# Fitting a minibinder to a charged, partly nonpolar site on a ChbG/HpnK deacetylase

A surface rich in lysine and arginine poses a double problem for a binder. The tips of these side chains invite acidic partners, while their long hydrocarbon stems invite nonpolar packing. At this site on a Burkholderiaceae ChbG/HpnK family deacetylase, they lie among alanine, isoleucine, methionine and aromatic residues. A binder must cover the nonpolar patches while leaving the nearby charges paired or in water.

Target sequence: MKGVIINADDFGYDDDTFQATVACFDAGLLTSATILAGSPATAHACQYARDNHSRFSFGLHFNIVEGRRPHGASSTLCRKDGSLFPPKIQRARAMAGLIDAADIRREFRLQLDELRDHGVNVSHVDGHGHLHKYPAVMRVLRDEMLRAGIERVRPPQNCYFLKNHMRGAMNVMLLRHFNGLRSPDFYVGADTRQQGWALRLPAMLPEGVTEMSVHPGFAEPWRREEGEPLMHPTPLATAFRQAGVVLMRYHDI

Starting binder: MESKDSHYDGGDSFDERVAEVTEILRAVAEKLGDDELRALLYYYFARDDDPYDYAFAERVFRELRK

This is the structural model for those sequences.
């Protein structure tokens, strides 16, 4: 059986991304979204999640790479001014062992608590800036997710459909950090640099469950490019049907 | 998504970000051979087909091996 979970990252980032994500849900191919806590439209995203738990899956888009934290001056995740280190720097810091596990745990609990306080039934976790692929972060996430009863996580690899067997082997090794959790078998991001990037995907999907992430939005060109195949869904929906690919939600795994 | 990092890099130049990452990773890089270091940098910083991420990872590699 071939299955696909289409997840919108950044749900709640601002009003523009909120509206575009809802439009993608309305169009029929989007089945899941992960919500950014502490963002301008977080409350709207959480309300949407409360109203739509029976139809779609909603998770936490765990953020340690963008914005300012009130207690950030004392956190190894932040510069002295309380701003989170940006993705490339935070990745390097995670690789170098410069982030205290307690700081990651504190952020996870704060962000999860915000979503749960708004009534979100959190089905899964992924990382803003894909920070969940780093062992220092993965170990904390695994423990905290199990403690909180959240069983589903995005896999660490980008799968560009078997071009790189080394990345496949690394994904298997890294998934051990998520022991006790469930994940899709494969993950792919939106590679909008290729013409027809979405329409090519269904015929290339392997047996098992693949997650595809998108970042919908109307204001920014790159967000429009990622959302376009979902906003005008008939070609992509037809391609999934012809390839025998079943749409799935995150909580179906 | 890794390829979307340029949208969230906080306005710093490519060169400034290379320099900062290089400094952070110097001790890690000293423990690795060239092939292992390149593989690590590309796995964590670049998608296979994104030339900006690829250029970043290669620049960091070259700075670490000066």
């Amino acid at each position: 059986m071939k299955g696909v979970i289409i997840n919108a990252d950044d749900f709640g980032y601002d009003d523009d991304t909120f509206q575009a994500t809802v439009a993608c849900f309305d169009a029929g191919l989007l089945t899941s979204a992960t919500i950014l806590a502490g963002s301008p439209a977080t409350a709207h995203a959480c309300q949407y999640a409360r109203d739509n738990h029976s139809r779609f899956s909603f998770g936490l888009h765990f953020n340690i790479v963008e914005g300012r934290r009130p207690h950030g001056a004392s956190s190894t995740l932040c510069r002295k001014d309380g701003s989170l280190f940006p993705p490339k720097i935070q990745r390097a810091r995670a690789m170098a062992g410069l982030i205290d596990a307690a700081d990651i745990r504190r952020e996870f609990r704060l962000q999860l608590d915000e979503l749960r306080d708004h009534g979100v039934n959190v089905s899964h976790v992924d990382g803003h800036g894909h920070l969940h692929k780093y062992p220092a972060v993965m170990r904390v996430l695994r423990d905290e997710m199990l403690r909180a009863g959240i069983e589903r996580v995005r896999p660490p690899q980008n799968c560009y459909f078997l071009k790189n067997h080394m990345r496949g082997a690394m994904n298997v090794m890294l998934l051990r950090h998520f022991n006790g959790l469930r994940s899709p078998d494969f993950y792919v991001g939106a590679d909008t640099r290729q013409q027809g990037w979405a329409l090519r995907l269904p015929a290339m999907l392997p047996e098992g469950v693949t997650e595809m992430s998108v970042h919908p939005g109307f204001a920014e060109p790159w967000r429009r490019e990622e959302g376009e195949p979902l906003m005008h869904p008939t070609p992509l929906a037809t391609a999934f049907r012809q390839a025998g690919v079943v749409l799935m939600r995150y909580h179906d795994i | 998504m890794e390829s979307k990092d340029s949208h969230y890099d906080g306005g710093d130049s490519f060169d400034e970000r290379v320099a900062e990452v290089t400094e952070i990773l110097r001790a890690v890089a000293e423990k690795l051979g060239d092939d292992e270091l390149r593989a690590l940098l590309y796995y964590y910083f670049a998608r296979d087909d994104d030339p900006y991420d690829y250029a970043f990872a290669e620049r960091v590699f070259r700075e670490l091996r000066k």

The 66-residue binder has a long N-terminal loop and three helices. Helix 1 lies along the target helix running from Pro87 to Ala96, helix 2 reaches toward target Lys133, Tyr134 and Met170, and helix 3 meets target Lys88 and Arg193.

All structures here are predicted, and designs are ranked by a computational score, not by experiment. Each variant is made from the best design so far and compared with it. In close-ups, the old side chain is gray, the new one orange and the target's residues blue.

## D5I and E20Y

Binder Asp5, in the N-terminal loop, formed salt bridges with target Lys88 and Arg91. Glu20, in helix 1, paired with target Arg79 and packed on Ile89. Replacing both acids gave a design that ranked worse.

Ile5 rested on target Pro87 and Tyr20 still touched Ile89, but neither could form a salt bridge. The packing probably failed to make up for the lost charge pairing, although the cost cannot be assigned to either edit alone.

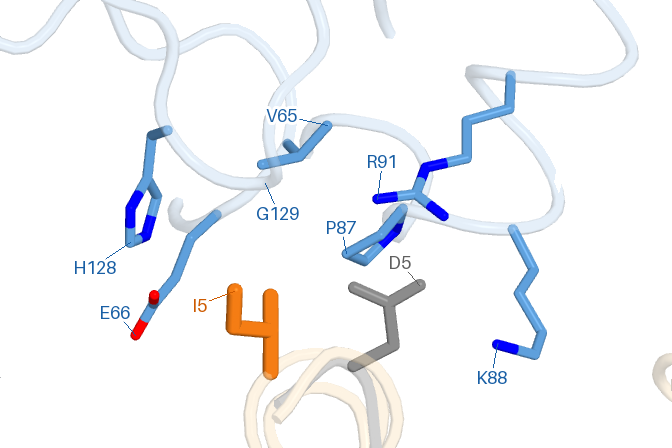
D5I is shown with target Val65, Glu66, Pro87, Lys88, Arg91, His128 and Gly129. In every panel, a dashed line is a polar contact in that particular model; the description keeps to bonds found in a majority of the models.

## Y8L and L25Y

The binder's loop residue Tyr8 hydrogen-bonded to target Asp10 and lay against Pro87, His128 and Trp222. Leu25, in helix 1, covered target Ala92 and Met95. With their identities exchanged, the design ranked far worse.

Leu8 touched target Glu66, Pro87 and His128, giving up Trp222 and the hydrogen bond. Tyr25 reached only the partners leucine already had, and binder Asp5 lost its bridge to target Lys88. Removing the hydroxyl-bearing ring from the loop, crowding the helix, or both could account for the drop.

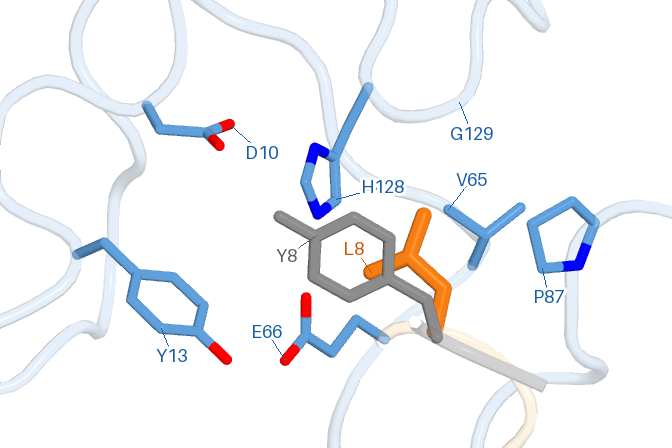
Y8L is shown with target Asp10, Tyr13, Val65, Glu66, Pro87, His128 and Gly129.

## Y43F and F45H

In binder helix 2, Tyr43 made a backbone hydrogen bond to target Lys133 and packed on Lys133, Arg167, Met170 and Leu174. Phe45 lay across target Lys88, Arg91, Ala92 and Met95. The variant ranked about the same.

Phe43 lost the hydrogen bond and settled on target Met166 and Met170, while His45 kept all of its predecessor's partners except Ala92. Methionine suits a nonpolar ring and histidine preserves a flat packing face, which may explain the tolerance.

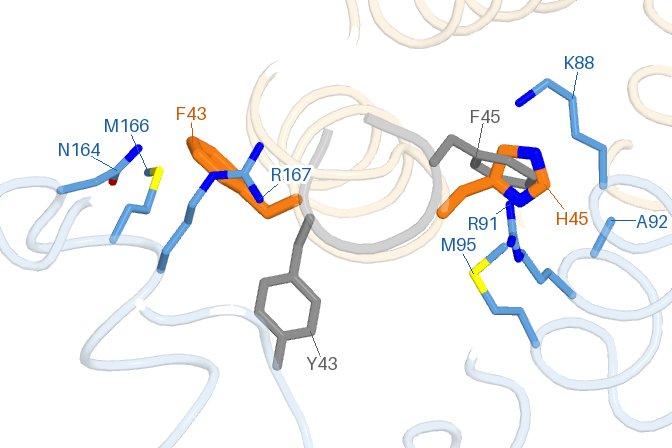
Y43F and F45H are shown with target Lys88, Arg91, Ala92, Met95, Asn164, Met166 and Arg167.

## Y43W and F56K

Binder Tyr43 occupied the patch around target Lys133 and Met170, and Phe56, in helix 3, packed on target Lys88. Changing them to tryptophan and lysine gave a design that ranked far worse.

Trp43 kept the backbone hydrogen bond and packed on target Lys133, Tyr134, Met170 and Leu174. Lys56, however, put a positive charge beside target Lys88. Binder Asp9 now paired with that lysine, while Asp5 lost its salt bridges. Replacing aromatic packing with charge repulsion is the likelier cause, though the pair does not isolate it.

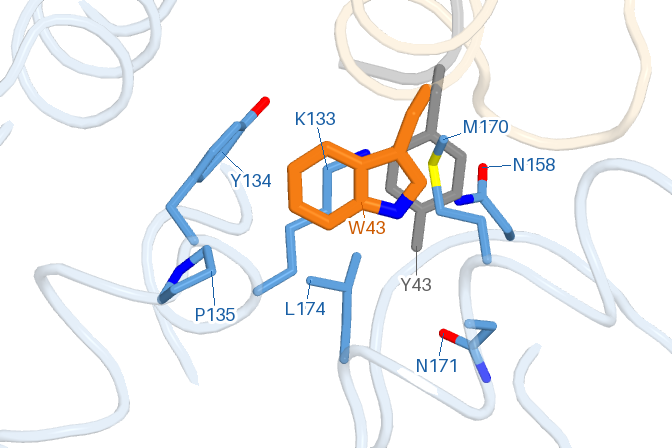
Y43W is shown with target Lys133, Tyr134, Pro135, Asn158, Met170, Asn171 and Leu174.

## E2Y and Y44M

Glu2, near the binder's N terminus, had no steady target contact. Tyr44, in helix 2, packed on target Met95, Lys133 and Tyr134, with a backbone hydrogen bond to Tyr134. This variant ranked better and became the running best.

Met44 retained that bond, added another from its backbone to target Arg91, and packed on Arg91, Ala92, Met95 and Tyr134. Binder Tyr43 also gained packing on target Tyr134. A flexible methionine may fit against the target helix more readily than a rigid ring. Tyr2 found no steady partner, but a contribution from it cannot be excluded.

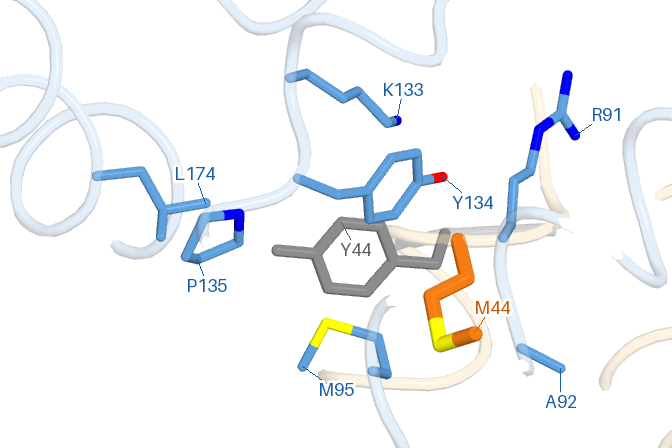
Y44M is shown with target Arg91, Ala92, Met95, Lys133, Tyr134, Pro135 and Leu174.

## Y43W and D49G

Binder Tyr43 now hydrogen-bonded with target Lys133 and packed on Lys133, Tyr134, Gln157, Met170 and Leu174. Asp49, in the loop after helix 2, barely reached target Arg193. The edited design ranked better and took the lead.

Trp43 kept most of the packing and added a hydrogen bond to target Asn171, as an indole NH can. Gly49 bonded to target Arg193 through its backbone, perhaps helped by glycine's freedom to turn. Since Y43W also appeared in a far worse design, its companion edit or the neighboring Met44 probably matters.

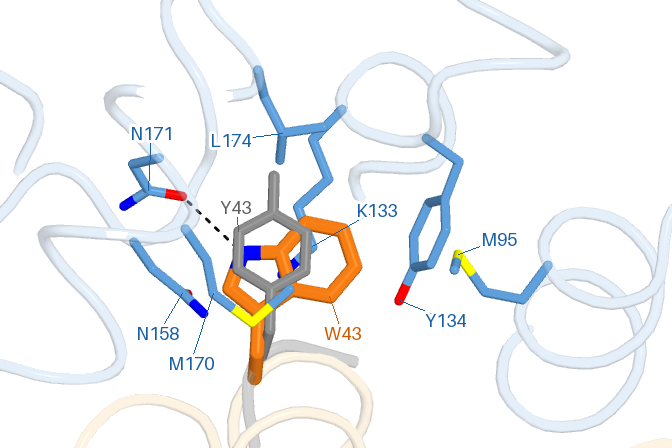
Y43W is shown with target Met95, Lys133, Tyr134, Asn158, Met170, Asn171 and Leu174.

## H7S and D35L

Binder His7 had touched target Trp222 in the starting design, but by now neither this loop residue nor Asp35 in helix 2 had a steady partner. Substituting both left the ranking about the same.

Ser7 and Leu35 likewise made no lasting contact. Positions that do not engage the target can often absorb large chemical changes, as these seem to have done.

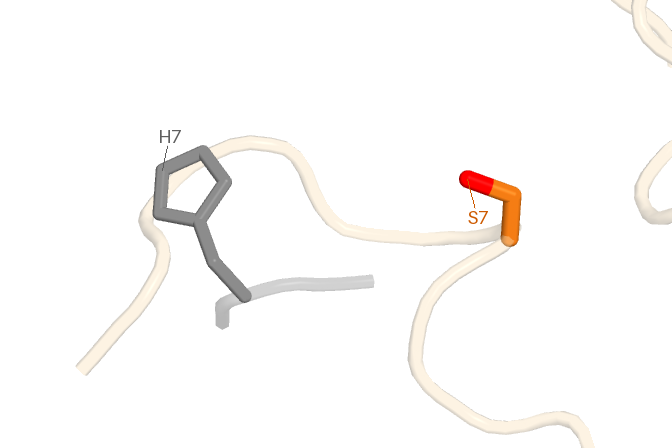
H7S is shown with the old binder laid onto the new pose and no target residue close enough to draw.

## R17V and R47A

Binder Arg17, in helix 1, only grazed target Ile89. Arg47, in the loop after helix 2, barely touched target His130, Gln157 and Tyr160. The design lacking both arginines ranked better and became the new reference.

Val17 packed on target Lys88 and Ile89, and Ala47 on target Gln157. Short nonpolar side chains thus made steadier contacts than the long charged ones. Reducing positive charge near a basic surface may also have helped, but the credit belongs to the pair.

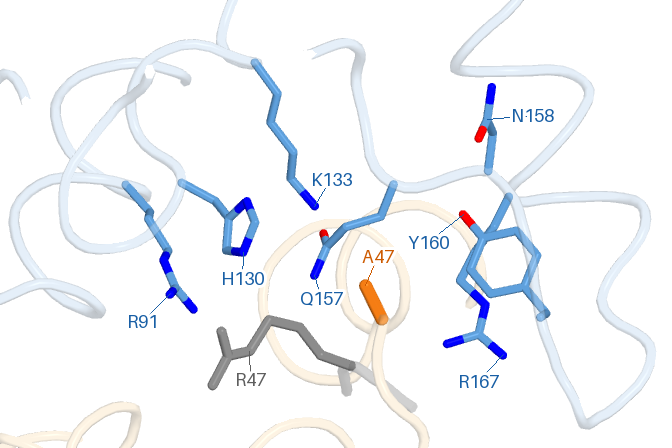
R47A is shown with target Arg91, His130, Lys133, Gln157, Asn158, Tyr160 and Arg167.

## Y2E and G33S

In the running best, binder Tyr2 packed on target Trp222, while Gly33, between helices 1 and 2, had no steady contact. The variant ranked about the same.

Neither Glu2 nor Ser33 engaged the target. Elsewhere, binder His7 took up packing on target Trp222, Asp5 paired with target Arg91, and Tyr8 bonded to target Asp10. The N-terminal loop appears able to trade one set of contacts for another.

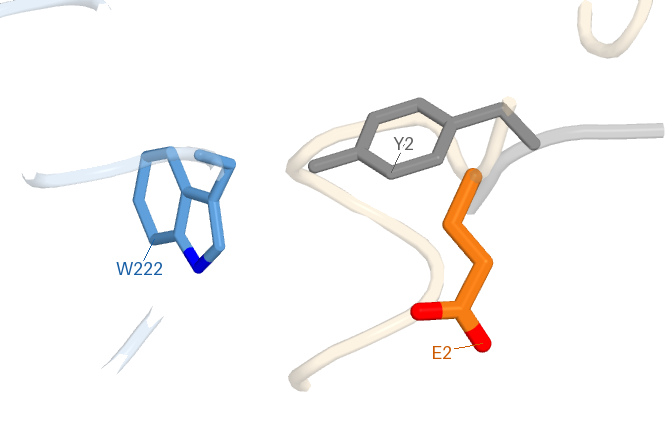
Y2E is shown with target Trp222.

## D48G and D50R

In the binder loop leading to helix 3, Asp48 made a backbone hydrogen bond to target Arg193, which Asp50 barely touched. Replacing both acids left the rank about the same.

Gly48 lost the bond and only brushed target Gln157. Arg50 packed on target Arg193 despite their like charges. Arginines can stack their flat ends, and this, or a new salt bridge from binder Asp9 to target Lys88, may have offset the costs.

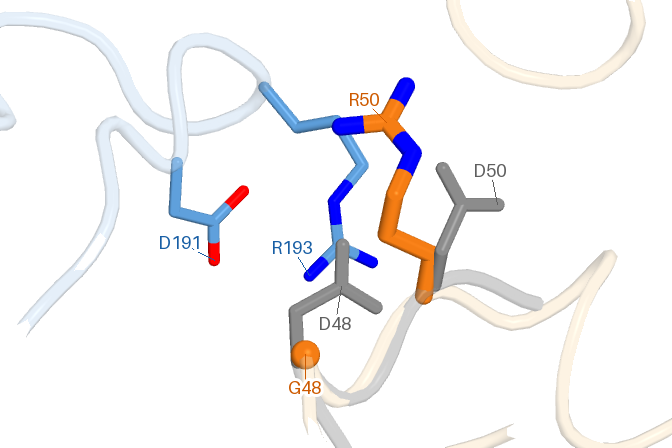
D48G and D50R are shown with target Asp191 and Arg193.

## G10Q and G33S

Of these binder loop glycines, Gly10 barely touched target Pro86 and Gly33 had no steady partner. Giving both side chains produced about the same ranking.

Neither Gln10 nor Ser33 held a target contact. The pose shifted, with binder Asp5 bridging to target Lys88 and Arg91 and binder His7 meeting target Trp222. The contacts do not explain why these gains left the rank unmoved.

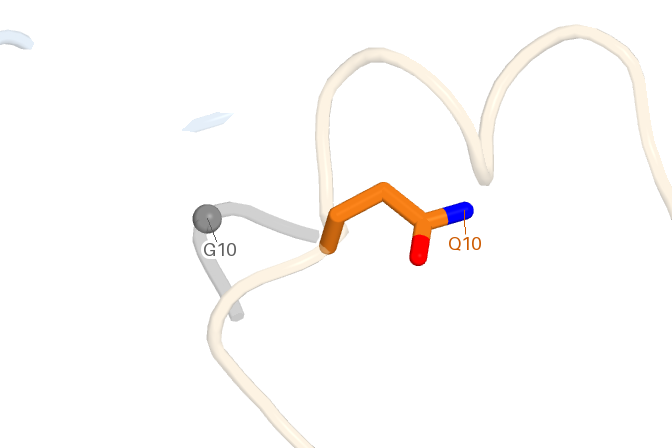
G10Q is shown with the old binder laid onto the new pose and no target residue near enough to draw.

## F45R and D50P

Binder Phe45, at the end of helix 2, packed on target Lys88 and Arg91, and the loop residue Asp50 grazed target Arg193. This design ranked worse.

Arg45 barely reached target Arg91 and Lys133, and Pro50 only brushed target Asp191. The pose shifted, separating binder Ala47 from target Gln157 and breaking the bond from binder Gly49 to target Arg193. A cation probably suits this basic patch poorly, whereas the usually neutral histidine ring was tolerated. Proline may also have constrained the loop.

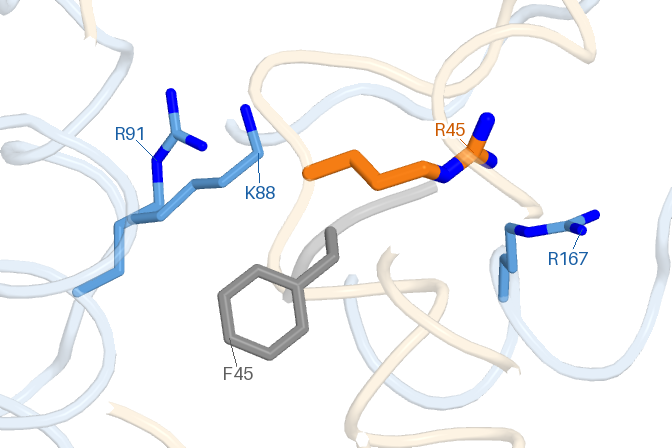
F45R is shown with target Lys88, Arg91 and Arg167.

## E20L and M44L

Binder Glu20 paired with target Arg79 and packed on Ile89 from helix 1. Met44, in helix 2, fitted against target Arg91, Ala92, Met95 and Tyr134. With leucine at both positions, the design ranked worse.

Leu20 kept the packing but lost the salt bridge. Leu44 preserved the backbone hydrogen bonds but no longer touched target Ala92, perhaps because its branched shape fits differently. Both variants lacking Glu20 fell in rank, which suggests that its charge matters, though each carried another edit.

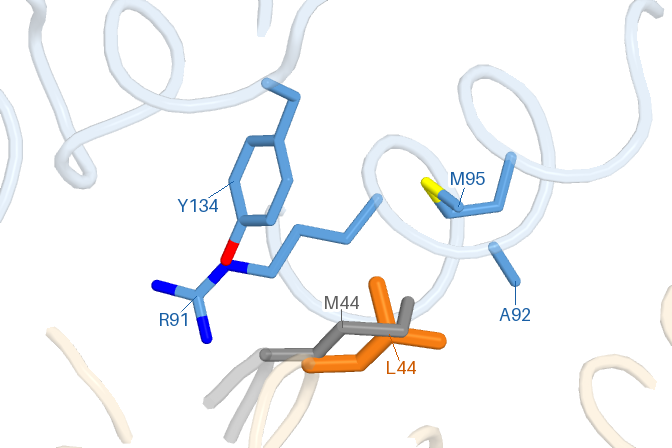
M44L is shown with target Arg91, Ala92, Met95 and Tyr134.

## D5S and Y42F

Binder Asp5 now only grazed target Trp222 from the N-terminal loop, and Tyr42 in helix 2 had no steady contact. The variant ranked about the same.

Ser5 hydrogen-bonded to target Lys88, Phe42 packed on target Arg167, and binder Leu40 met target Met95. These additions may be too peripheral to matter. Unlike in the starting design, Asp5 had no salt bridge to lose.

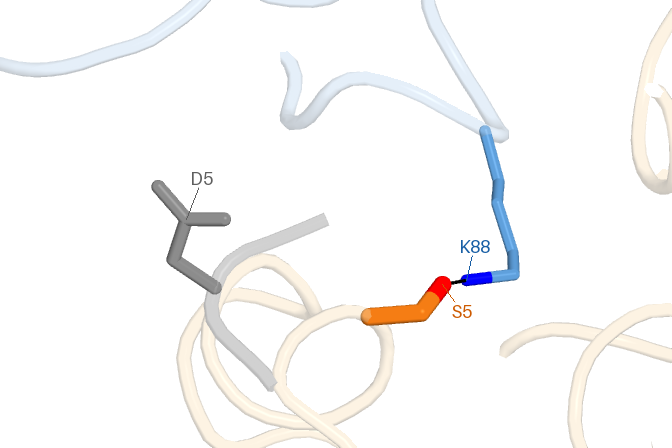
D5S is shown with target Lys88, with the old binder laid onto the new pose.

## Y2K and A47P

In the binder's loops, Tyr2 lay on target Trp222 and Ala47 on target Gln157. Introducing lysine and proline left the ranking about the same.

Pro47 preserved the packing, consistent with a compact nonpolar residue being enough there. Lys2 had no steady partner, but binder His7 again met target Trp222, and Asp5 paired with target Lys88 and Arg91, plausibly compensating for the missing ring.

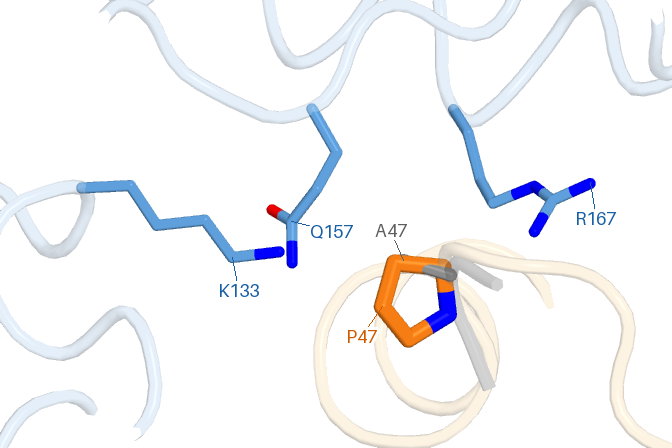
A47P is shown with target Lys133, Gln157 and Arg167.

## D5G and I24V

Binder Asp5 was barely in contact with target Trp222, while Ile24, in helix 1, packed on target Ala92 and Arg93. Trimming both gave about the same ranking.

Gly5 made no steady contact, and Val24 kept isoleucine's partners. Valine is similarly branched and nonpolar, so the extra carbon of isoleucine seems dispensable here.

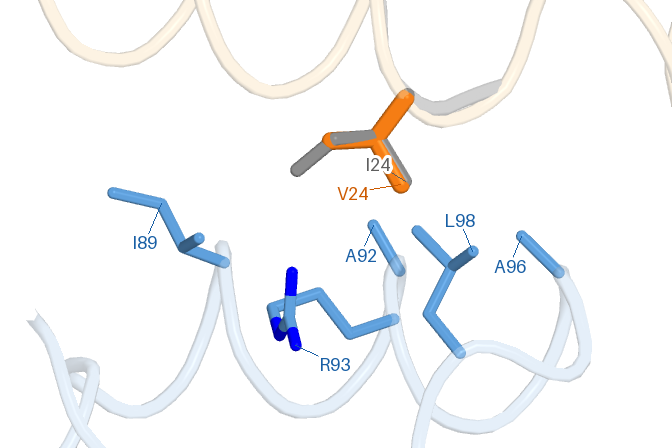
I24V is shown with target Ile89, Ala92, Arg93, Ala96 and Leu98.

## K4R and H7A

In the binder's N-terminal loop, Lys4 packed on target Trp222 and formed a salt bridge with Glu226. Binder His7 had no steady partner. The variant ranked about the same.

Arg4 packed on target His215 instead, Ala7 remained free, and binder Tyr8 gained a hydrogen bond to target Arg223. Keeping the charge did not keep the salt bridge, but the loop apparently found a comparable arrangement.

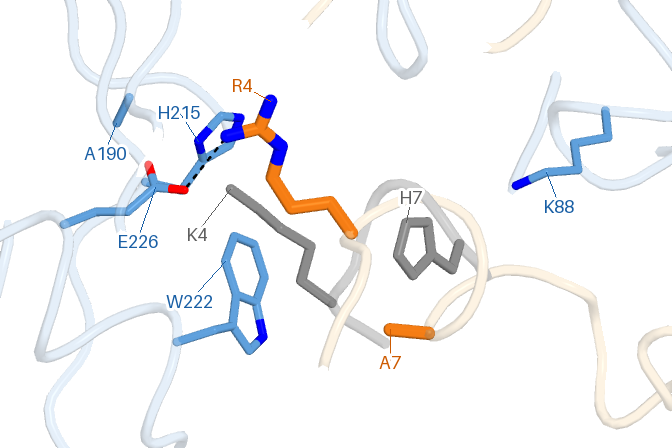
K4R and H7A are shown with target Lys88, Ala190, His215, Trp222 and Glu226.

## D9Y and W43E

The binder's loop residue Asp9 barely touched target Pro86. Trp43, in helix 2, packed on target Lys133, Tyr134, Met170 and Leu174 and hydrogen-bonded to Lys133 and Asn171. The substituted design ranked worse.

Tyr9 packed on target Lys88. Glu43 kept the backbone bond to target Lys133 and bonded to Gln157, but packed only on Met170. The pose shifted, and binder Met44 lost its contacts with target Arg91. Glutamate probably cannot replace a broad ring on this largely nonpolar patch, although removing Asp9 may have contributed.

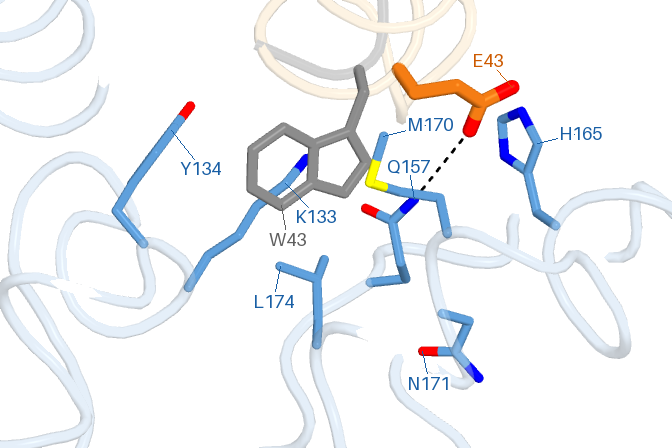
W43E is shown with target Lys133, Tyr134, Gln157, His165, Met170, Asn171 and Leu174.

## What the predictions favor

The best design overall carries E2Y, R17V, Y43W, Y44M, R47A and D49G. It ranked far better than the start, and its interface is predicted with confidence.

Its sequence: MYSKDSHYDGGDSFDEVVAEVTEILRAVAEKLGDDELRALLYWMFAADGDPYDYAFAERVFRELRK

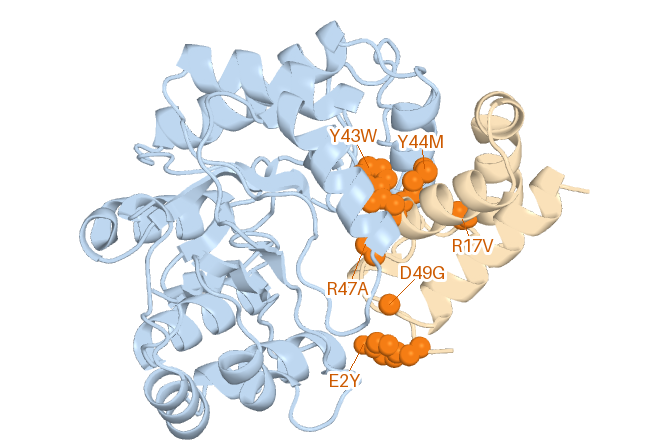
The whole final complex is shown with the target pale blue, the binder pale orange and side chains that differ from the start as orange spheres.

The predictions favor a core built on binder helix 2. Position 43 suits an aromatic ring, with tryptophan covering target Tyr134, Met170 and Leu174 while bonding to Asn171. Position 44 suits a flexible methionine against target Arg91, Ala92 and Met95, and position 45 an uncharged ring on target Lys88 and Arg91. Along binder helix 1, aliphatic residues at 17, 21, 24, 25 and 28 cover the target helix from Lys88 to Ala96.

Around this core, binder Asp12 and Glu20 pair with target Arg79, while binder Asp53 and Phe56 offer target Lys88 both a countercharge and a packing surface. Small residues at binder positions 47 and 49 suit the loop that passes target Gln157 and presents its backbone to Arg193. Much of the N-terminal loop tolerates change, though the rankings support keeping Tyr8.

Because the edits came in pairs, the cautions are inferences. The predictions argue against positive charge at binder positions 45 and 56, an acid in place of the ring at 43, loss of the acid at 20, and exchanging Tyr8 and Leu25. They favor covering the target's nonpolar patches and side-chain stems with uncharged groups, and placing acids where they can reach the charged tips.